Q: The target is an IPT/TIG domain-containing protein from Rubrobacteraceae, and the binder is a nanobody. How does the starting design sit on it?

Target: MSRRRRRRGPGSAKGRNRGGPRRRILITSASPTGEVKGPGTTIQAFVEAMDGSYLSRHDIDVYLDGQDMRFSYGRSSGRLTCSTGSLSSGTHTVEVEAYTEDDNGNSKTGRKRWTFMIKK

Starting nanobody: ELQLVESGGGLVQAGGSLTVSCAASGDISRLSRMGWSRQAPGKERELVAEIYRNGDIYYADTVKGRFTISRDNAKNTLYLQMNSLKPEDTAMYYCAAKEKRGDLFPTDHWGQGTQVTVSG

Predicted complex (target, then binder):
Amino acid sequence: MSRRRRRRGPGSAKGRNRGGPRRRILITSASPTGEVKGPGTTIQAFVEAMDGSYLSRHDIDVYLDGQDMRFSYGRSSGRLTCSTGSLSSGTHTVEVEAYTEDDNGNSKTGRKRWTFMIKK
Amino acid sequence: ELQLVESGGGLVQAGGSLTVSCAASGDISRLSRMGWSRQAPGKERELVAEIYRNGDIYYADTVKGRFTISRDNAKNTLYLQMNSLKPEDTAMYYCAAKEKRGDLFPTDHWGQGTQVTVSG
């Protein structure tokens, strides 16, 4: 018996529907959302499936100004953290995405985009 | 569709070294991240190491200092050098990649795995 399943992907396999609340992944308590006295910051959020299932790092992606960012994630806590290093002054855009599938192959998704400002 | 094929697994004595490779059928330089996960019989799959497009690297605590992830974009190949191997490192090792295209959720790509068995 193979532990490997078919690849999960948006719109390419069973479980592609966007679903009701049980198929959502919530991204909450996003920070920072205002002015930050530089040079950088730590991005934080909670990322949790509404159905109570756990997520892993593989299910989550963080982008800063469109660039892929390394991050830490606690499966039990649902807490995501991402250190930015030094950033230019001005507005920066964070996007967090989460995607996985339930046991029936239905997709579970979440996406949140927000901004903060570096003031030097 | 991006294909990933692992190779280089085998039987090795404890304390030994082994390199596993992952050959990709397409250009890996645009992937948001690539990495290695492993799964032993009766256990959950665990992330071992990841490398991001910008070169940032993540290692699981259980392999830090012993394992080195690297990639060669010209050869479209990801590597995992495993040193000081322990029986606990025995597992099927899977190569994975995340591909981000525009506003779509990232697509996951997985290989079929290569077996590493550490005796002694």

A: No binder here has been made or tested; all structures and binding effects are predictions. Numbering is sequential along each chain, without an antibody scheme.

In CDR1, binder S32 rests on target D68, while binder R33 forms a salt bridge with target D61 and hydrogen bonds to the target backbone at R57 and I60. In CDR2, binder E50, Y52 and Y58 surround target R57. CDR3 stretches from target H58 across the strands bearing D61, Y63, E97 and R111.

Q: Taking this nanobody as the current lead, is binding lost with R53->P + D103->I?

A: Yes, predicted binding declines. Proline still touches target D68 but cannot keep the arginine's salt bridge. Binder position 103 loses its backbone hydrogen bond to target R111. The pose shifts, and binder K98 leaves target H58.

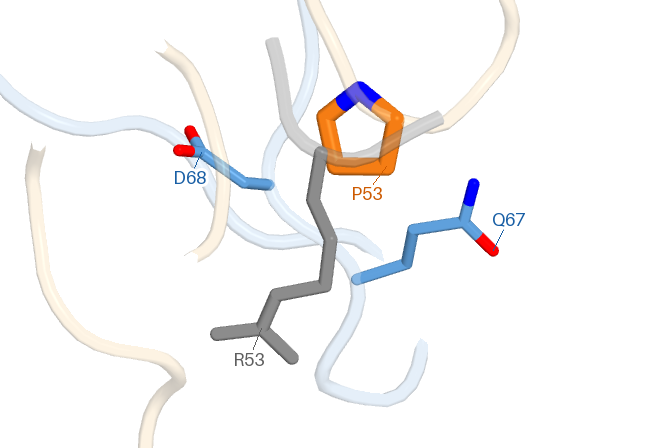
R53->P beside target Q67 and D68, with the old side chain gray, the new one orange and target residues blue. The close-ups each come from a single predicted structure, whose polar contacts are dashed; only those that persist from model to model count as bonds in the text.

Q: Assess whether S32->N + R33->Y + Y52->M damages binding.

A: It does; modelled binding suffers badly, and no reliable pose emerges. Tyrosine lacks the charge that pairs binder R33 with target D61, and methionine lacks the hydroxyl of binder Y52, which hydrogen-bonds to target R57. Either loss could contribute.

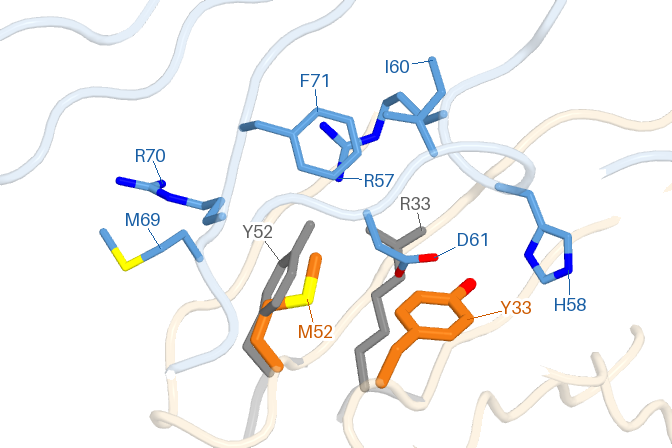
R33->Y + Y52->M, overlaid on the earlier pose near target R57, D61 and R70.

Q: How should S32->R + K98->Y + P106->N rank against the current lead?

A: Far below it in predicted binding, with no dependable placement. Binder K98 contacts target H58 and pairs with target D61, so replacing its flexible, charged side chain with a neutral ring is a plausible cause, though not an isolated one.

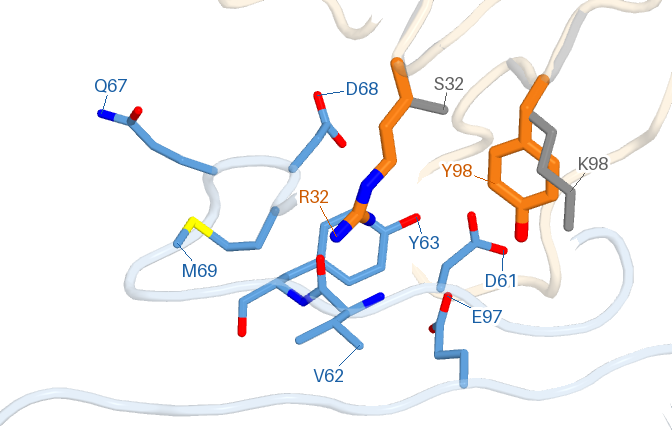
S32->R + K98->Y, overlaid on the earlier pose near target D61, Y63 and D68.

Q: After P106->A + T107->I, does binding go down?

A: No, it is predicted to go up, and this becomes the current lead. Alanine, like proline, only grazes target D61, Y63 and E97, and binder position 107 has no steady contact either way. Elsewhere, binder Y58 and W110 gain packing on target R70 and R5 respectively, while binder R53 loses its salt bridge. The contacts don't clearly explain the gain.

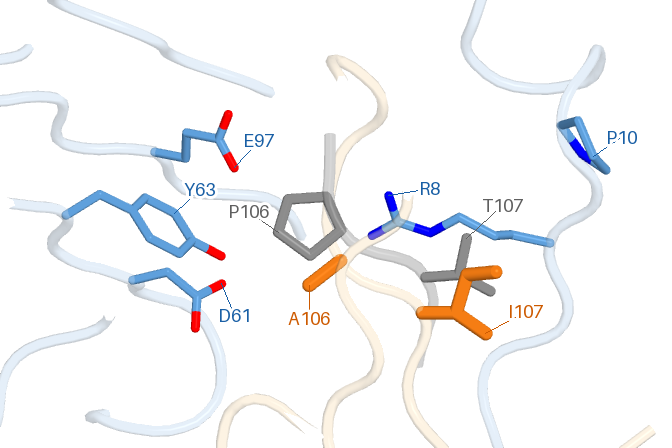
P106->A + T107->I near target D61, Y63 and E97.

Q: Is S32->R + R33->E + F105->M likely to make the binder stickier?

A: No, it is expected to be much less sticky, and its pose is uncertain. Reversing binder R33's charge probably turns attraction to target D61 into repulsion. The ring lying across target E97, Y99 and T109 to R111 also disappears.

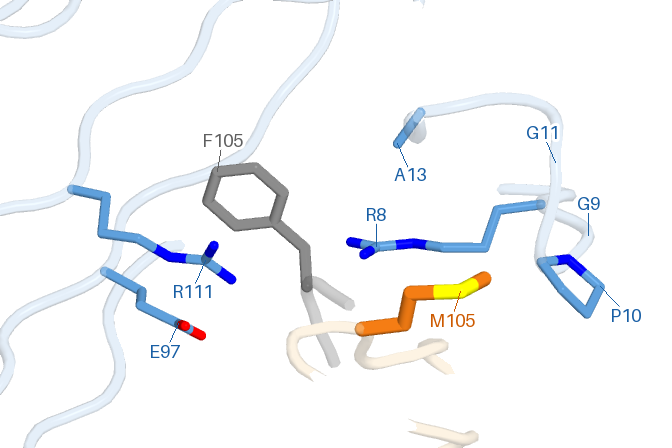
F105->M, overlaid on the earlier pose near target P10, E97 and R111.

Q: Suppose Y58->D + K98->L + F105->W is introduced. What happens?

A: Predicted binding weakens sharply, leaving no trustworthy pose. The tyrosine packed against target R57 and R70 is gone, leucine cannot pair with target D61, and tryptophan needs more room than phenylalanine. Their effects cannot be separated.

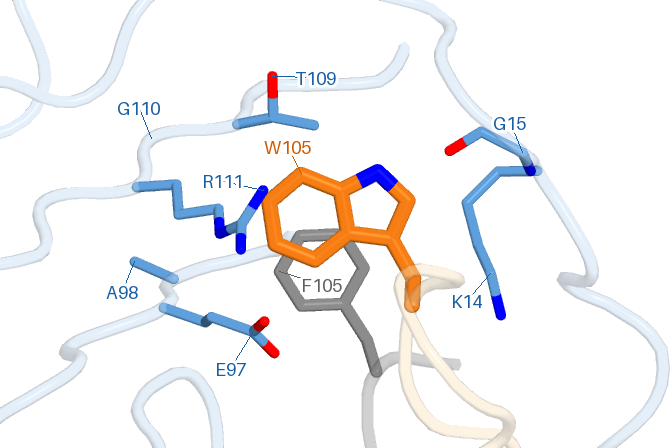
F105->W near target E97, T109, G110 and R111.

Q: Is binding lost with E50->I + L104->I?

A: Yes, computed binding declines steeply, with the pose unresolved. Binder L104 only brushes the target, whereas binder E50 forms a salt bridge with target R57. Losing that acid is the likelier cause.

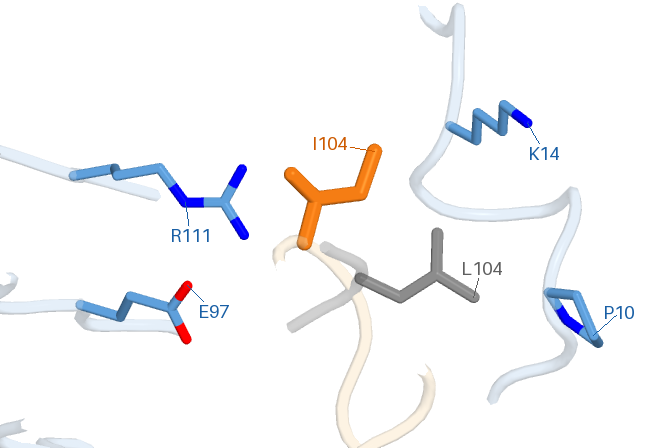
L104->I, overlaid on the earlier pose near target E97 and R111.

Q: Assess whether E50->I + A106->S damages binding.

A: It does; predicted binding suffers heavily, again without a reliable pose. Binder A106 has little contact to lose. Both this trial and the previous one remove binder E50, suggesting that target R57 needs its charged partner.

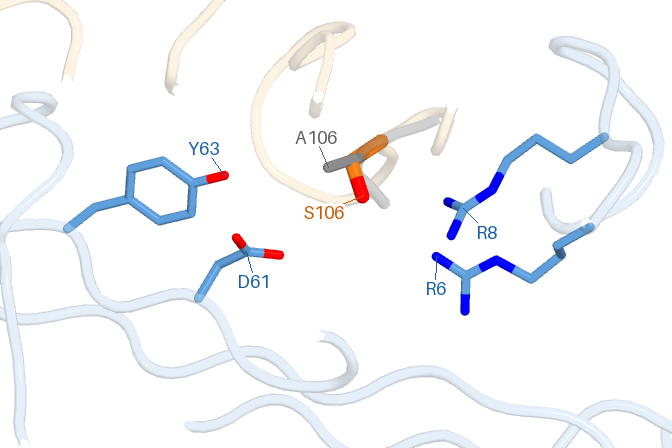
A106->S, overlaid on the earlier pose near target D61 and Y63.

Q: Where does L104->S + F105->L + A106->S rank?

A: Above the current lead in predicted binding, so it takes over. Binder S106 hydrogen-bonds to target Y63 and E97, and its backbone also bonds to E97. A small hydroxyl seems well suited to this polar patch. Binder L105 keeps packing on target E97, T109 and R111, while binder S104 stays peripheral. The pose shifts, adding backbone hydrogen bonds from binder R33 and I57 to target D68 and R70 respectively. No mutation earns the credit alone.

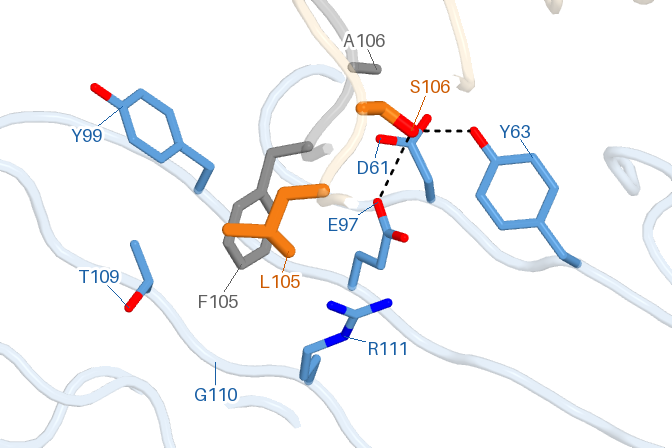
F105->L + A106->S near target Y63, E97, T109 and R111.

Q: Does binding go down after D103->G + L105->F?

A: Yes, it goes down in the prediction. In the current lead, binder D103 forms salt bridges with target R111 and R113; glycine keeps only the backbone bond to R111. Phenylalanine spreads onto target A98, Y99 and G110 but leaves R111. The wider packing apparently does not offset the lost charge pairing.

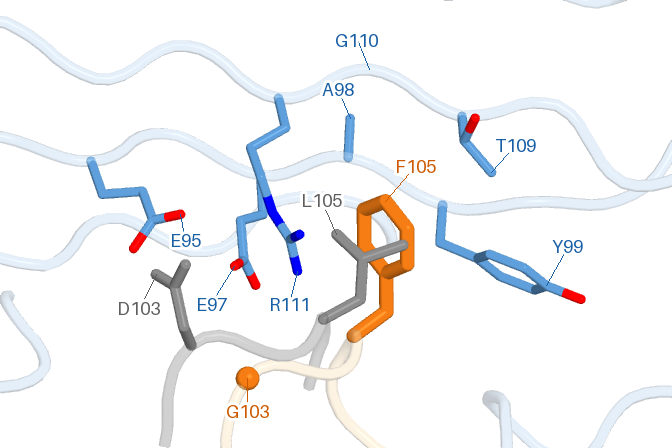
D103->G + L105->F near target E97, Y99 and R111.

Q: Is K100->R + D108->T likely to give a stickier binder?

A: No, the prediction is for a far less sticky one. Arginine keeps the lysine's contacts with target Y63 and E95 but loses the salt bridge to E97, so shape may matter alongside charge. Binder position 108 only skims target H58 before and after. Binder R33 and Y52 also lose contacts with target D68.

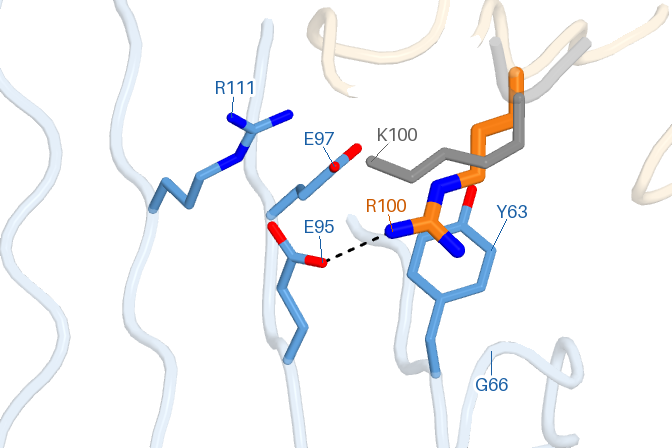
K100->R near target Y63, E95 and E97.

Q: Suppose the binder carries Y52->M + R53->N. What follows?

A: Modelled binding weakens greatly, and the placement is uncertain. Binder Y52 hydrogen-bonds to target R57 while lying against target D68, M69 and R70, a combination methionine probably cannot reproduce. Binder R53 bonds to target D68 through its backbone, so its side chain's role is less clear.

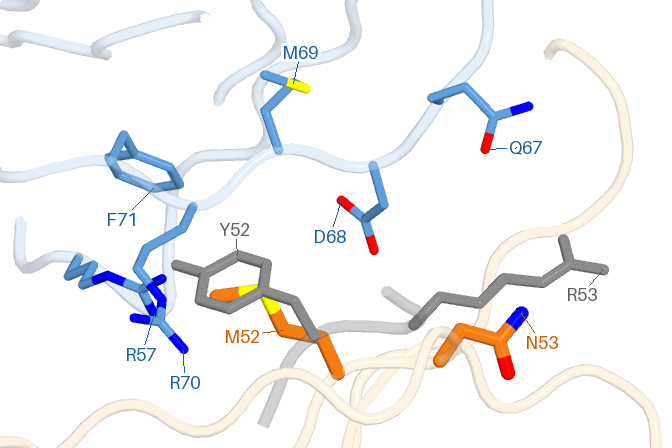
Y52->M + R53->N near target R57, D68, M69 and R70.

Q: Is binding lost with I57->L + A96->T?

A: No, predicted binding improves, and this becomes the current lead. Binder L57 preserves the backbone hydrogen bond to target R70. Threonine packs against target H58, which alanine hardly reaches, and binder D108 gains contact with target R6. Better filling beside the histidine may help, although the mutations are not tried separately.

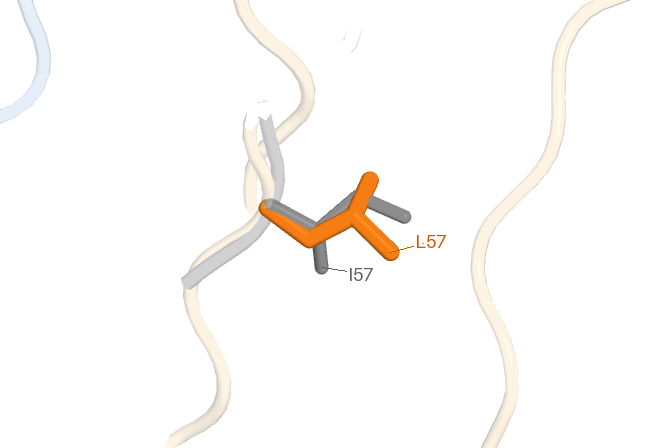
I57->L, with no target residue close enough to be drawn.

Q: Assess whether Y52->N + E99->D + L105->V damages binding.

A: It does; computed binding suffers severely, with no settled pose. Asparagine removes the ring lying against target D68 to R70, and valine may be too short to reach target E97 and R111. Binder E99 has no steady contact to lose.

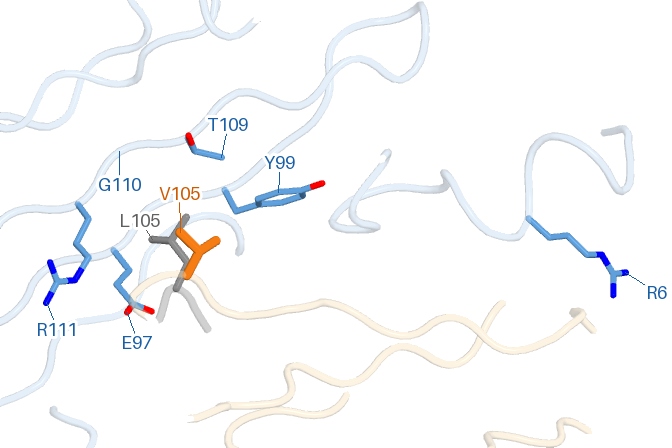
L105->V near target E97, T109 and R111.

Q: How does Y58->S + D103->L rank against the current lead?

A: Far below it in predicted binding. Serine trades packing on target R57 for a hydrogen bond and touches target R70. Leucine loses the aspartate's salt bridge to target R113 and backbone bond to R111, and the pose shifts. A hydrophobic side chain seems a poor match for those arginines.

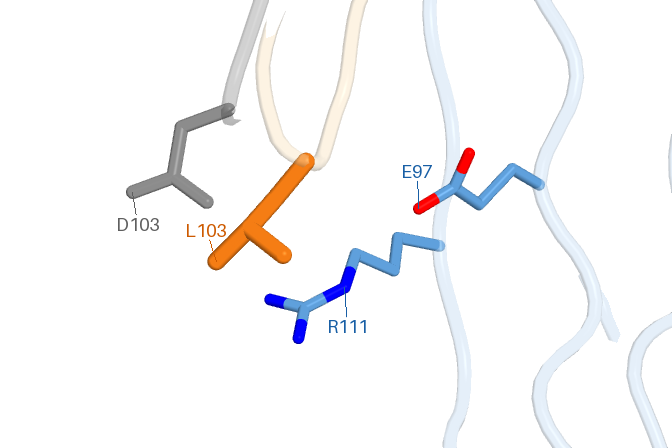
D103->L near target E97 and R111, with the old binder overlaid on the new pose.

Q: With D103->G + S106->A, does binding go down?

A: Yes, modelled binding goes down. The backbone bonds to target R111 and E97 survive, but the salt bridge to target R113 and the serine's side-chain bonds to target Y63 and E97 vanish, as does contact with target R6. This suggests the polar side chains add something the backbone cannot supply.

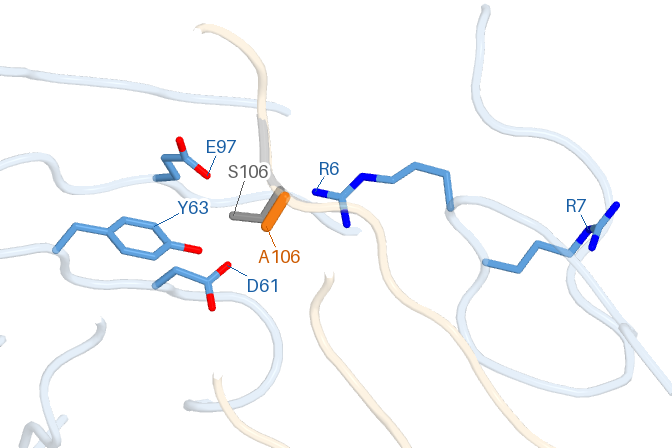
S106->A near target R6, Y63 and E97.

Q: Is L105->K + D108->Q likely to make it stickier?

A: No, it is predicted to be much less sticky. Despite its positive charge, lysine scarcely reaches target E97, and the leucine's packing on target R111 is lost, perhaps through charge repulsion. Glutamine keeps a hydrogen bond to target H58 but leaves target R6 as the pose shifts.

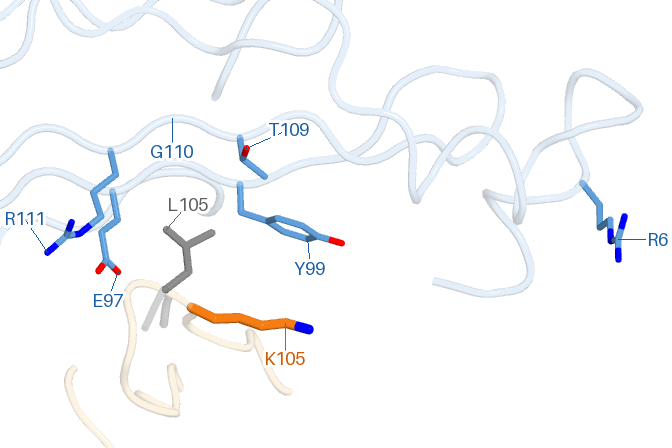
L105->K near target E97, Y99 and R111.

Q: Suppose L105->F + D108->I is introduced. What happens to binding?

A: It is expected to weaken. Phenylalanine extends its packing to target A98, Y99, T109 and G110, but isoleucine touches target H58 without the aspartate's hydrogen bond and loses target R6. The pose shifts, costing binder R33 its bond to target H58 and binder R53 its bond to target D68.

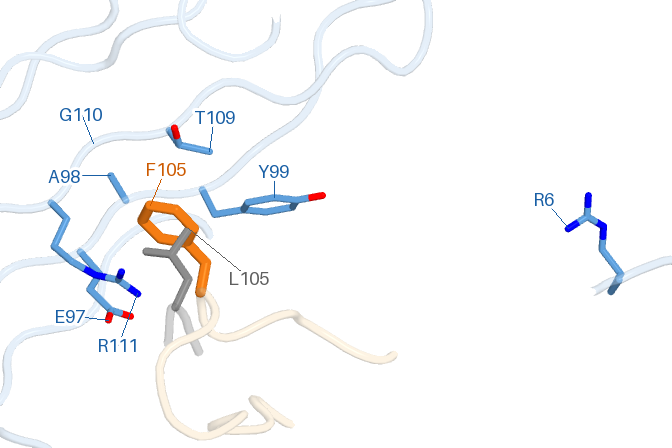
L105->F near target E97, A98, Y99 and R111.

Q: Is binding lost with K100->F + D108->Y?

A: Yes, predicted binding declines sharply, with no credible pose. Phenylalanine cannot replace the lysine's salt bridges to target E95 and E97, and tyrosine may crowd the space beside target R6 and H58.

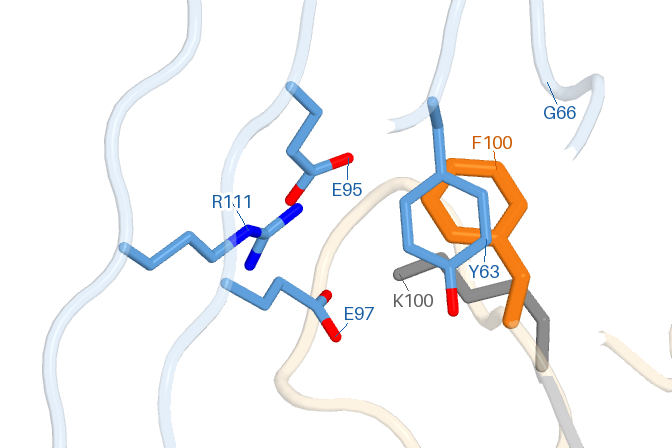
K100->F near target Y63, E95 and E97.

Q: Which design is best overall?

A: The one carrying I57->L + A96->T + L104->S + F105->L + P106->S + T107->I relative to the start. Its predicted binding is far better than the starting design's, and its interface is modelled with confidence.

Final nanobody: ELQLVESGGGLVQAGGSLTVSCAASGDISRLSRMGWSRQAPGKERELVAEIYRNGDLYYADTVKGRFTISRDNAKNTLYLQMNSLKPEDTAMYYCTAKEKRGDSLSIDHWGQGTQVTVSG

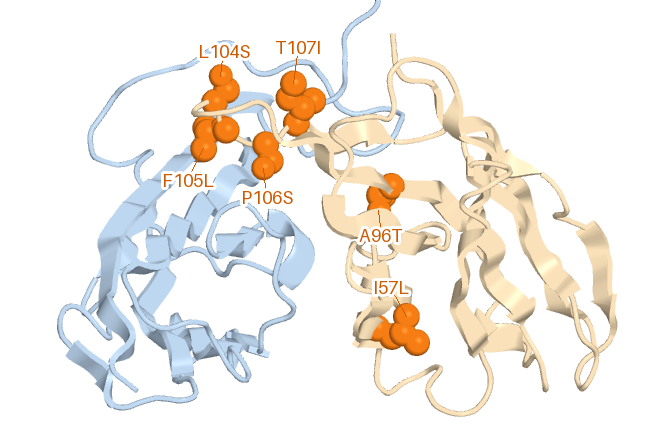
The final complex, with the target pale blue, the binder pale orange and side chains that differ from the start as orange spheres.

Q: What does this target want from a binder?

A: The predictions favor matching its charges patch by patch. Binder acids E50 and D103 meet target R57 and R113 respectively. Binder R33 and K98 pair with target D61, and binder K100 with target E95 and E97. Around those pairs, they favor binder Y52's ring against target D68 to R70, a small hydroxyl at binder 106 for target Y63 and E97, leucine at binder 105, and binder T96 and D108 beside target H58.

Every trial combines mutations, so these individual preferences are inferences. The predictions argue against neutralizing or reversing the paired charges, removing binder Y52's ring, or giving up polar contacts in exchange for broader aromatic packing.